Minibinder design against a single-stranded DNA-binding protein

The target was a single-stranded DNA-binding protein from the candidate phyla of Bacteria.

Target sequence: MAKGFNKVILMGNLTRDVEVRTTASGQSVANFSLAVNRSWRGQDGQQQDQTSFINCVAWGKVGDIIAQYVRKGSPLLVSGRLDQRSYQDKDGNKRSAVEVVVEDFNFVGGGRSDDPSLSAPSSNQSTNNKSQDVVVEDIDDKPIDLSEIPF

Starting binder sequence: GFSLFDLDDDEYLSIETLDEDVFLAIIKFLSKEMKNNNFQGALYASSDGSKYSIYLAFSEDNPEEIIKALEKDVLKNIKKGYKVKVTFKFKSQ

Computed backbone of the complex, before any changes:
Amino acid sequence: MAKGFNKVILMGNLTRDVEVRTTASGQSVANFSLAVNRSWRGQDGQQQDQTSFINCVAWGKVGDIIAQYVRKGSPLLVSGRLDQRSYQDKDGNKRSAVEVVVEDFNFVGGGRSDDPSLSAPSSNQSTNNKSQDVVVEDIDDKPIDLSEIPF
Amino acid sequence: GFSLFDLDDDEYLSIETLDEDVFLAIIKFLSKEMKNNNFQGALYASSDGSKYSIYLAFSEDNPEEIIKALEKDVLKNIKKGYKVKVTFKFKSQ
Repeated sequence: MAKGFNKVILMGNLTRDVEVRTTASGQSVANFSLAVNRSWRGQDGQQQDQTSFINCVAWGKVGDIIAQYVRKGSPLLVSGRLDQRSYQDKDGNKRSAVEVVVEDFNFVGGGRSDDPSLSAPSSNQSTNNKSQDVVVEDIDDKPIDLSEIPF
Repeated sequence: GFSLFDLDDDEYLSIETLDEDVFLAIIKFLSKEMKNNNFQGALYASSDGSKYSIYLAFSEDNPEEIIKALEKDVLKNIKKGYKVKVTFKFKSQ
């Protein structure tokens, strides 16, 4: 894949305890779901809530560490890639299966940024240090026209 | 596209650029904001190699706070000549 980029970042709460299984080859696989909540005020002035449930899979040590340190209700930030596949069910209808394959994670909620053990041992696959200060022009809650794409 | 969340029903921020370095830095900034502020959300970043897109769905009724922070902390460091398209879709009432 010389071209292409696929990154998902989720911040939410676990819906249940992490399910860990071992494959026939002996590799750990952890499955969990994150609840990502949205809240807004509807037309009638009532508080509206919506939750997206996003399935995640973490292989090997990443999954083992996540399963060791989080439980139902725990906050978690994960990053990884979207794995989306299409198939036809037995009735011939097209279906999609979507999950996030976790590449890295952070424990959140404590504000304990001085605990390097939480950020260091998790994974070595996805640490991309291309991060730099980046500029975004005049952003507000209205569309900005970028027909003038980079000079 | 993507099916991580429903674009027709969700409120989301859409950010597009043709510059990879700008794209990666926006992802870093948004990821940092999500972590530091316990800001629940889902971010999907993708590219076909020529156009870079970021979609962010939030848990805030009014996302202006994160947009202002992005503008303040990122825009002050822009070299003249970079452009970023930002679209915010509100859910219809």

All structures and outcomes described here are computed predictions, and none has been tested by experiment.

The first trial put lysine in place of Asn38, in the loop after the binder's first helix. Predicted affinity rose. The asparagine had only grazed target Met11, Val108 and Gly109, and the lysine made no lasting contact. The binder shifted, however, bringing its Asn37 against target Val108 and its Phe58 into a backbone hydrogen bond with target Ser39, so the benefit may have been indirect. This design became the parent, the base for further mutations.

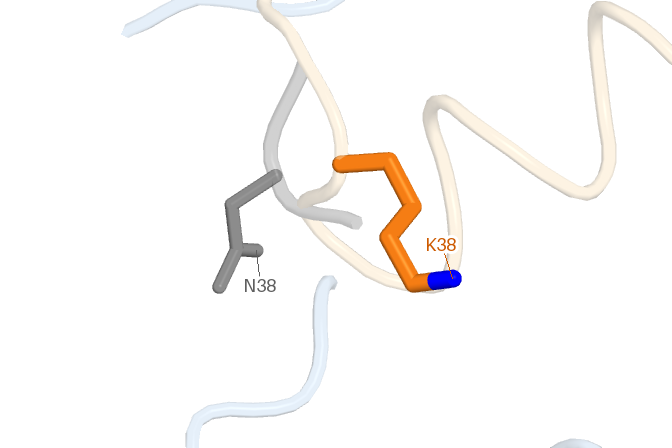
Lysine in place of binder Asn38, with the old side chain gray, the new one orange, and no target residue (blue in the close-ups) near enough to draw. Each close-up shows one of several predicted models, with close polar atoms joined by dashes; some don't hold up in repeat predictions, and the text doesn't count them.

Trial 2 combined glutamine in place of Glu20, in the first helix, with leucine in place of Tyr44, in the second strand. The calculation strongly disfavored the pair, and gave no reliable binding position. Glu20 had made no regular contact, whereas Tyr44 had rested on target Asn6 and Val8. Losing the broad aromatic ring was the likelier cause, though it was not tested alone.

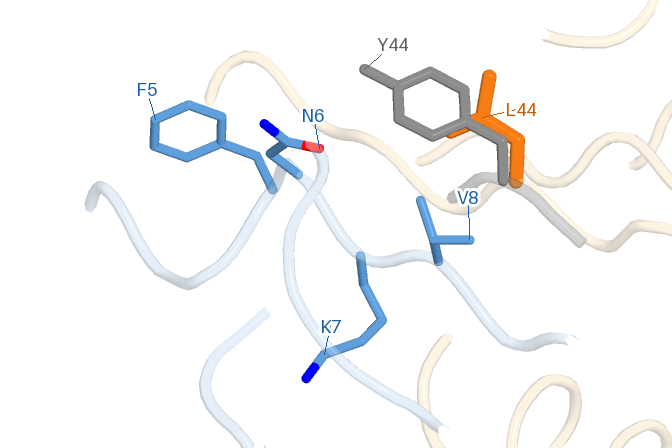
Leucine in place of binder Tyr44, with target Phe5, Asn6, Lys7 and Val8.

Proline in place of Lys32, in the first helix, and histidine in place of loop residue Gln40 made up trial 3. The predicted effect was strongly negative, with the binder's placement uncertain. Gln40 had lain against target Met11, Gly12 and Asn37 and hydrogen-bonded to Asn13 and Asn37, a network that a rigid histidine ring might not reproduce. Lys32 had no stable contact, but proline could have broken its helix.

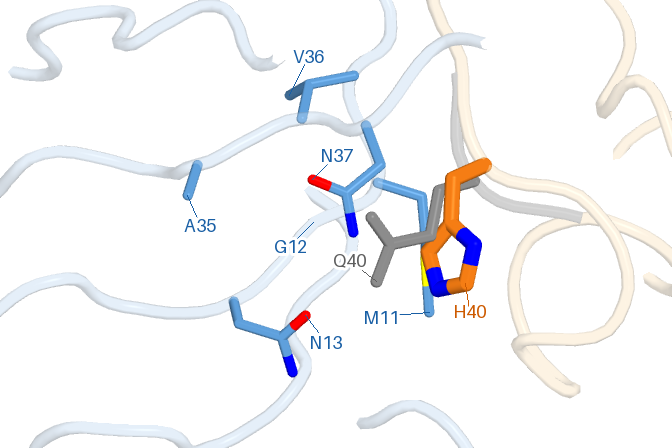
Histidine in place of binder Gln40, with target Met11 to Asn13 and Ala35 to Asn37.

In trial 4, glutamate in place of Leu24, in the first helix, lowered predicted affinity. The leucine had merely brushed target Leu146, and the glutamate found no partner. The binder moved and its Asn37 left target Val108. A charge may have suited this position poorly, although the local contacts explained little.

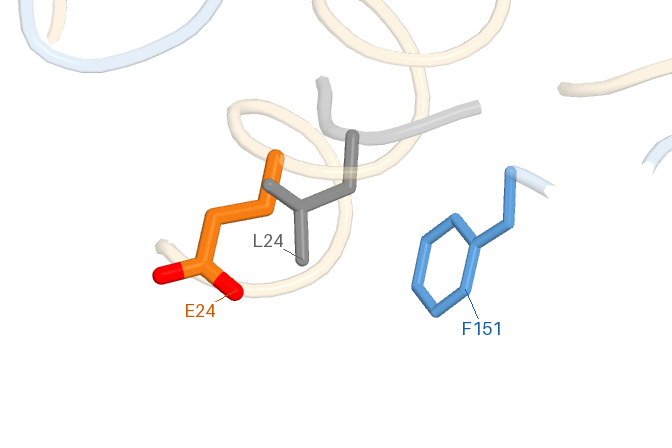
Glutamate in place of binder Leu24, with target Phe151.

Trial 5 introduced phenylalanine in place of Leu4, in the N-terminal loop, lysine in place of Asn36, in the first helix, and asparagine in place of the terminal Gln93. The set was disfavored by the calculation. Residue 4 traded target Val8 and Ile54 for Leu82, while the other new side chains held no contact. Binder Ser59 gained a hydrogen bond to the backbone of target Asn37, but the contacts gained in trial 1 disappeared. No single mutation could be blamed.

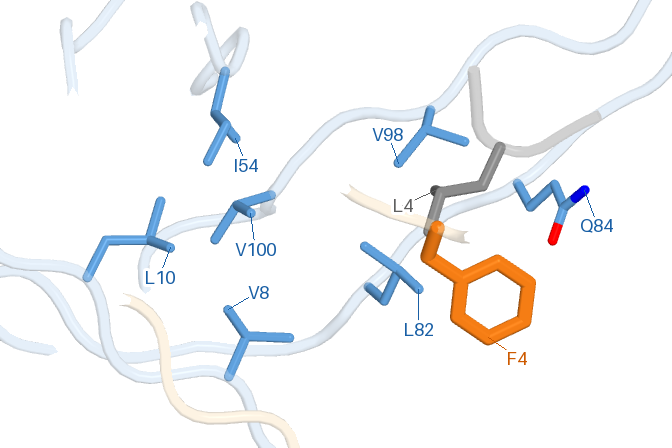
Phenylalanine in place of binder Leu4, with target residues including Val8, Ile54 and Leu82.

Trial 6 tested methionine in place of Asn37 in the first helix, tryptophan in place of Leu43 in the second strand, and tyrosine in place of Asp61 in a loop. Predicted affinity fell sharply, and no dependable complex emerged. Binder Asn37 had touched target Val108, and Asp61 had skimmed target Ser39 and Gln47. Leu43 had engaged target Ile9 through both backbone and side chain, so a bulky tryptophan may have disturbed the pairing of the strands.

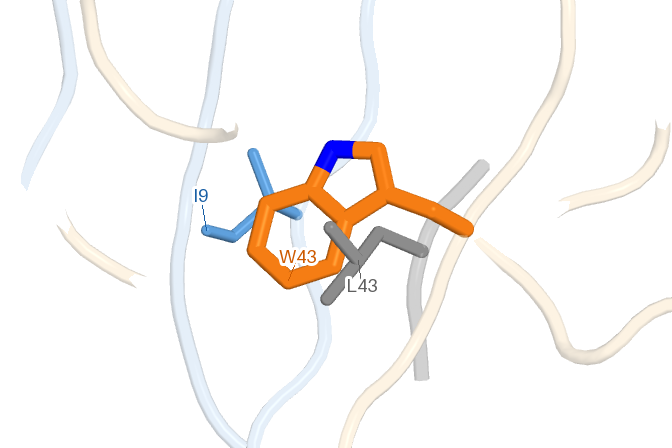
Tryptophan in place of binder Leu43, with target Ile9.

For trial 7, the binder received leucine in place of Phe5, in the N-terminal loop, and aspartate in place of Ser47, in the second strand. The predicted effect was large and negative, leaving the docking unresolved. Binder Phe5 had sat on target Ile54, and Ser47 had lightly touched the target's own Phe5. Either a smaller hydrophobic group or a charge beside the target's ring could have been responsible.

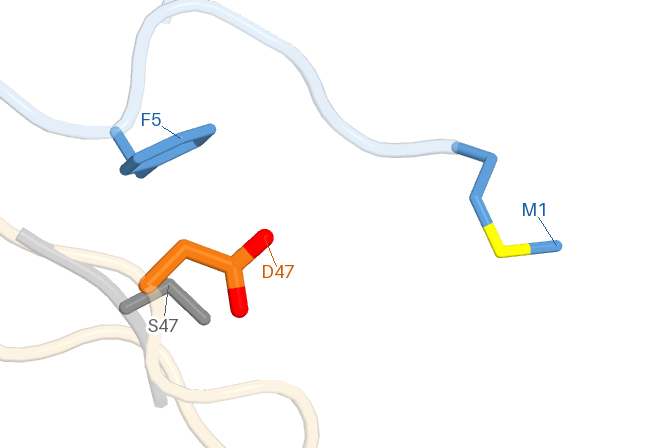
Aspartate in place of binder Ser47, with target Met1 and Phe5.

Trial 8 altered the first helix with aspartate in place of Glu20, valine in place of Ser31 and tyrosine in place of Asn36. The calculation heavily disfavored this variant and could not place it with confidence. Of the original residues, only Ser31 had reached the target, faintly, at Ile9 and Leu77. The contacts offered little explanation, though aspartate and valine are both poor helix formers.

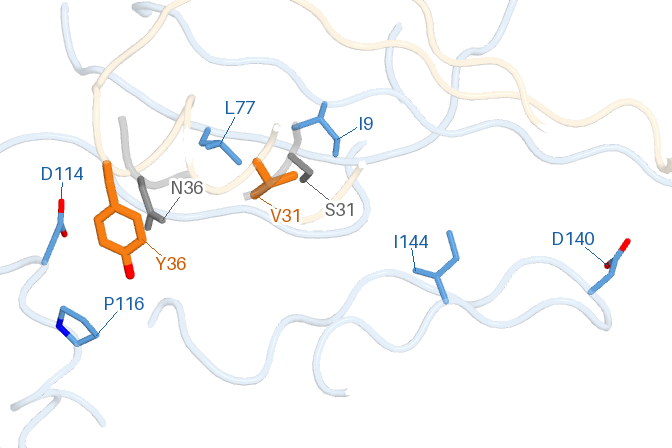
Valine in place of binder Ser31 and tyrosine in place of Asn36, with target residues including Ile9 and Leu77.

Trial 9 again used aspartate in place of Glu20, now with alanine in place of Gly41, in the second strand, and proline in place of Gln93. Predicted affinity dropped steeply, and the binding mode was uncertain. Gly41 had paired its backbone with target Met11, where even a methyl group might crowd the interface. Gln93 had only grazed target Gly42 and Gln43. The change at Glu20, shared with trial 8, also remained a suspect.

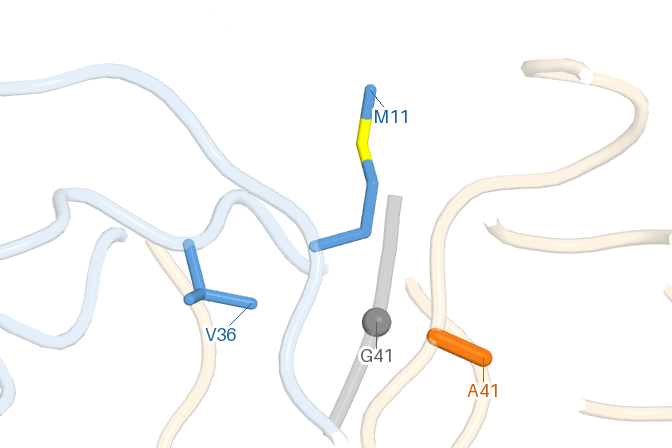
Alanine in place of binder Gly41, with target Met11 and Val36.

Trial 10 paired valine in place of Glu11, in the first strand, with leucine in place of Lys35, in the first helix. The calculation favored the pair. Valine kept the contact with target Trp40, while leucine kept target Asn106 and added Leu77, so uncharged, hydrophobic groups plausibly suited both sites. As the binder shifted, its Leu4, Leu7 and Asp10 gained target Leu82, Ser52 and Trp40, respectively. Binder Met34 left target Met11, and the contacts gained in trial 1 were lost. Both mutations passed into the new parent.

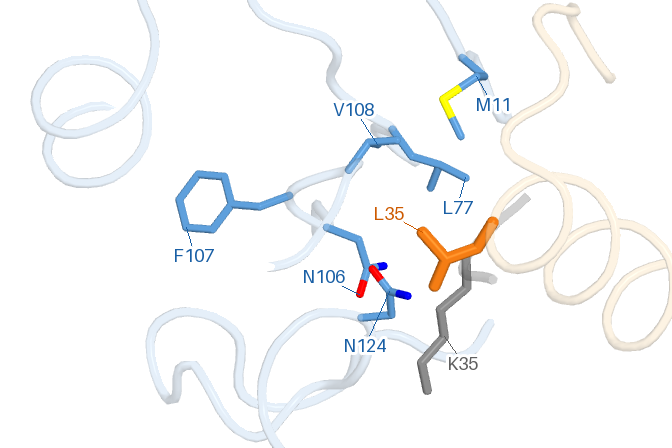
Leucine in place of binder Lys35, with target residues including Leu77, Asn106 and Val108.

Trial 11 tested asparagine in place of Gln93 on its own, and predicted affinity was essentially unchanged. Neither amide engaged the target in this setting, consistent with an exposed chain end. The parent was retained.

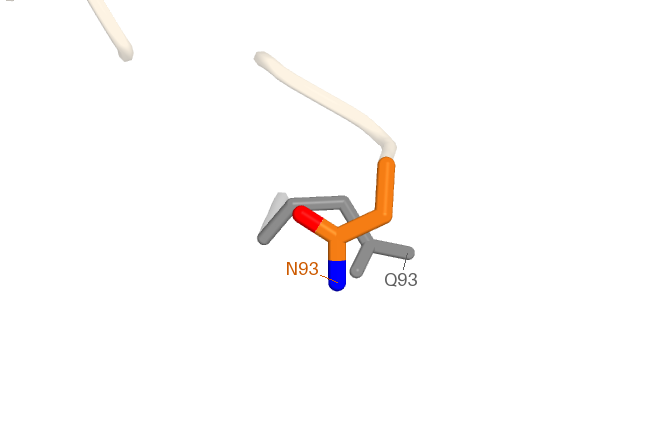
Asparagine in place of binder Gln93, with no target residue near enough to draw.

Tyrosine in place of Phe23, in the first helix, was the sole mutation in trial 12. Its predicted effect was strongly negative. The ring still met target Phe5, but the binder moved: its own Phe5 lost target Val8 and Leu82 and its Leu7 lost Ser52, although its Leu4 gained Ile54. The added hydroxyl may have been hard to accommodate in a nonpolar setting.

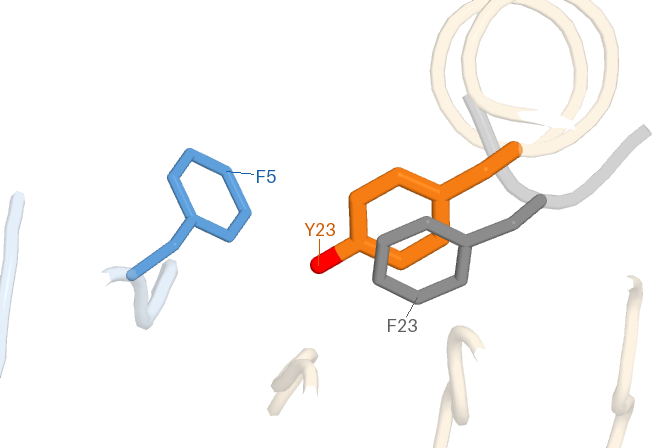
Tyrosine in place of binder Phe23, with target Phe5.

Trial 13 brought together phenylalanine in place of Val11, proline in place of Leu24 and, in the C-terminal loop, tryptophan in place of Phe90. Predicted affinity fell a long way. Residue 11 lost target Trp40, residue 24 lost target Phe5 and Ile144, and residue 90 moved from target Gly42 to Trp40. The N-terminal loop also rearranged its contacts. Proline may have distorted the first helix, but its share of the loss was not isolated.

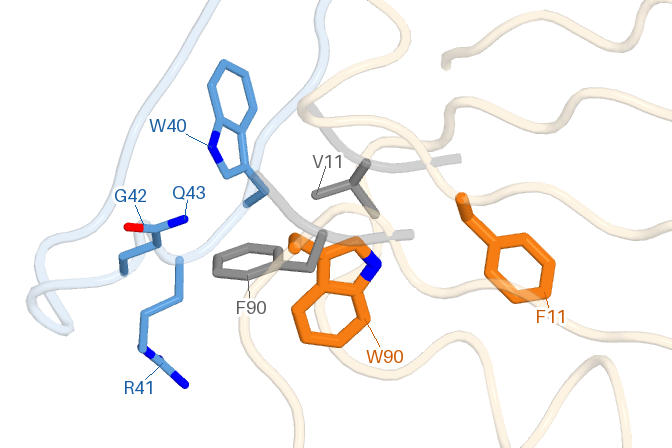
Tryptophan in place of binder Phe90 and phenylalanine in place of Val11, with target Trp40 to Gln43.

In trial 14, tryptophan in place of Lys28, in the first helix, was strongly disfavored by the calculation. The lysine had lightly touched target Val135 and Ile144, and the large ring found nothing to settle against. Binder Phe5 and Leu7 lost the same contacts as in trial 12, suggesting an effect on how the whole binder sat.

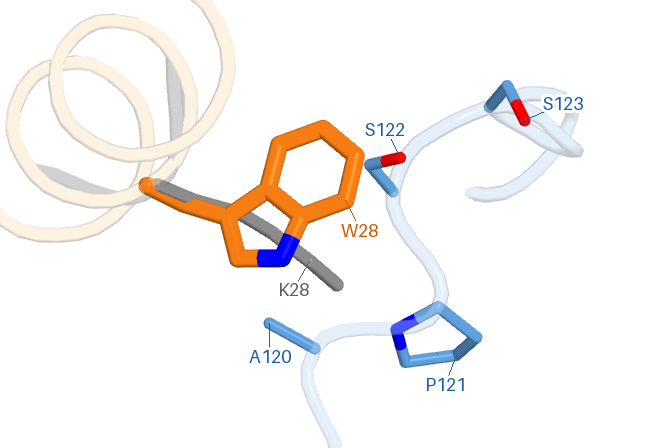
Tryptophan in place of binder Lys28, with target Ala120 to Ser123.

Trial 15 put glutamate in place of Leu7 in the N-terminal loop, Asp21 in the first helix and Asp73 in the second. The predicted effect was neutral, and the parent stayed. Residue 7 gave up target Ser52 and Ile54, and none of the glutamates held a contact. Binder Asp10 exchanged target Trp40 for a salt bridge with Arg38, and binder Met34 gained target Leu10, perhaps in compensation. Binder Phe5 again left target Val8 and Leu82, so that loss alone probably did not explain trials 12 to 14.

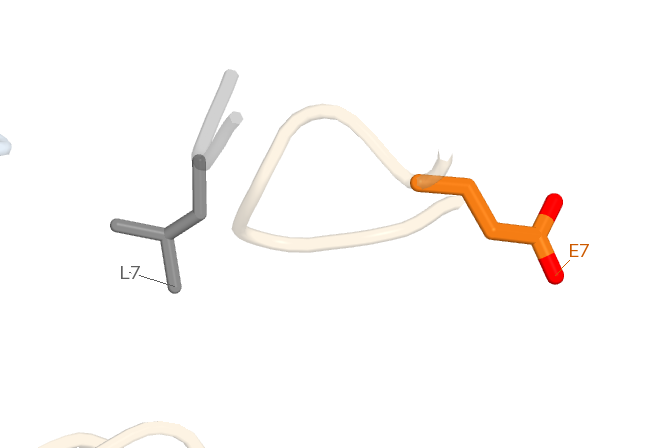
Glutamate in place of binder Leu7, with no target residue near enough to draw.

Trial 16 combined phenylalanine in place of Leu4, glycine in place of loop residue Asp10 and glutamine in place of Asp48, in the second strand. Predicted affinity rose. The phenylalanine kept target Leu82 and extended to Val98. Glycine barely reached target Arg38 and Trp40, but its flexibility may have helped neighboring Asp9, which now made a backbone hydrogen bond to Arg38 and lay against Trp40. Residue 48 stayed out of contact. Binder Lys38 gained a hydrogen bond to the backbone of target Gly109, while binder Ile27 and Ala45 left target Phe5. Since Phe4 had also been in the disfavored trial 5, it could not take the credit alone. All three mutations entered the parent.

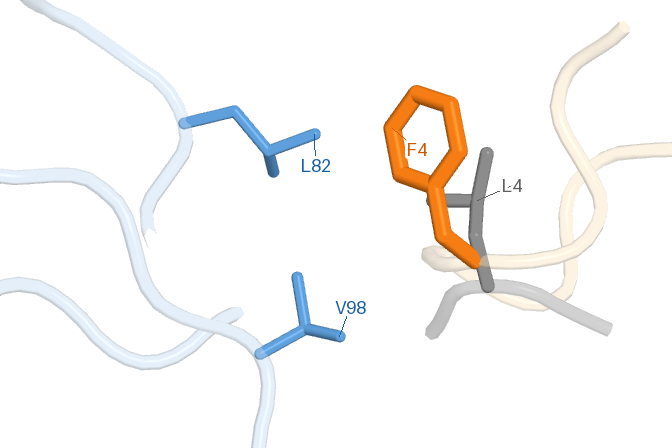
Phenylalanine in place of binder Leu4, with target Leu82 and Val98.

Trial 17 tried tyrosine in place of Ile27, in the first helix, with leucine in place of Gly41. The predicted effect was sharply negative. Tyrosine went from a faint touch on target Ile9 to packing against Phe5 and Lys7, and leucine kept the backbone bond to target Met11 while adding Val36 and Arg38. Binder Asp61 also reached target Trp40 and Arg41. However, binder Leu7, Ser31 and Lys38 lost target Ser52, Ile9 and Val108, respectively. The extra bulk may have pushed the binder out of position.

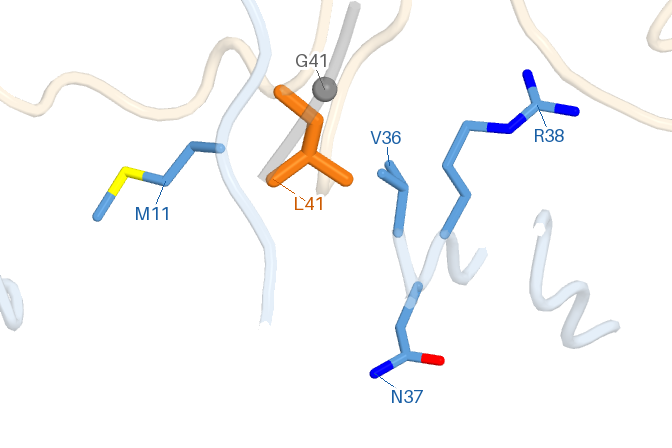
Leucine in place of binder Gly41, with target Met11, Val36, Asn37 and Arg38.

The best design was that of trial 16, carrying Phe4, Gly10, Val11, Leu35, Lys38 and Gln48. The calculation favored it strongly over the starting binder and modelled its interface with confidence.

Final binder sequence: GFSFFDLDDGVYLSIETLDEDVFLAIIKFLSKEMLNNKFQGALYASSQGSKYSIYLAFSEDNPEEIIKALEKDVLKNIKKGYKVKVTFKFKSQ

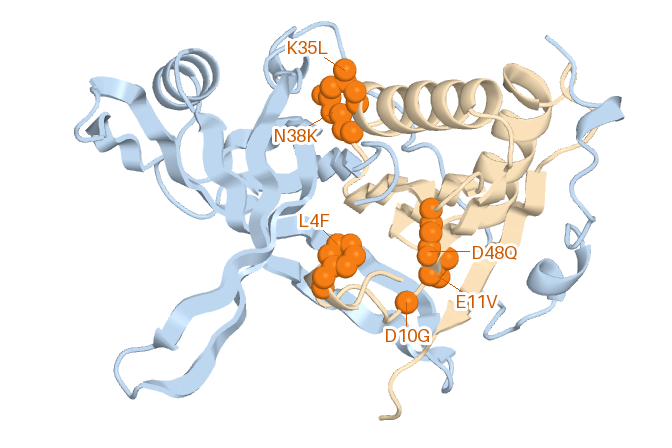
The final complex, with the target pale blue, the binder pale orange and side chains that differ from the start as orange spheres.

The predictions favored a binder that paired a strand with the target's, joining binder Gly41, Leu43 and Ala45 to target Met11, Ile9 and Lys7 through backbone hydrogen bonds. Beside this strand, binder Gln40 supplied an amide for target Asn13 and Asn37. Aromatic rings at binder positions 4, 5 and 44 together covered the hydrophobic patch of target Val8, Ile54, Leu82, Val98 and Val100. Target Phe5 lay against binder Phe23 and Leu24, both best left nonpolar, along with Glu20, Ser47 and Tyr52. The favored design also set Leu35 against target Leu77, Asn106 and Val108, with Lys38 reaching Gly109, and met target Trp40 with Asp9, Glu60 and Phe90.

The clearest changes to avoid, each disfavored by the calculation on its own, were a hydroxyl on binder Phe23, a negative charge at position 24 and tryptophan at 28. Mixed trials gave weaker grounds for keeping glycine at 41, preserving Phe5, Glu20, Gln40, Leu43 and Tyr44, and keeping proline out of the first helix. Added contacts did not by themselves raise predicted affinity, so each mutation had to be judged by how the whole binder sat afterward.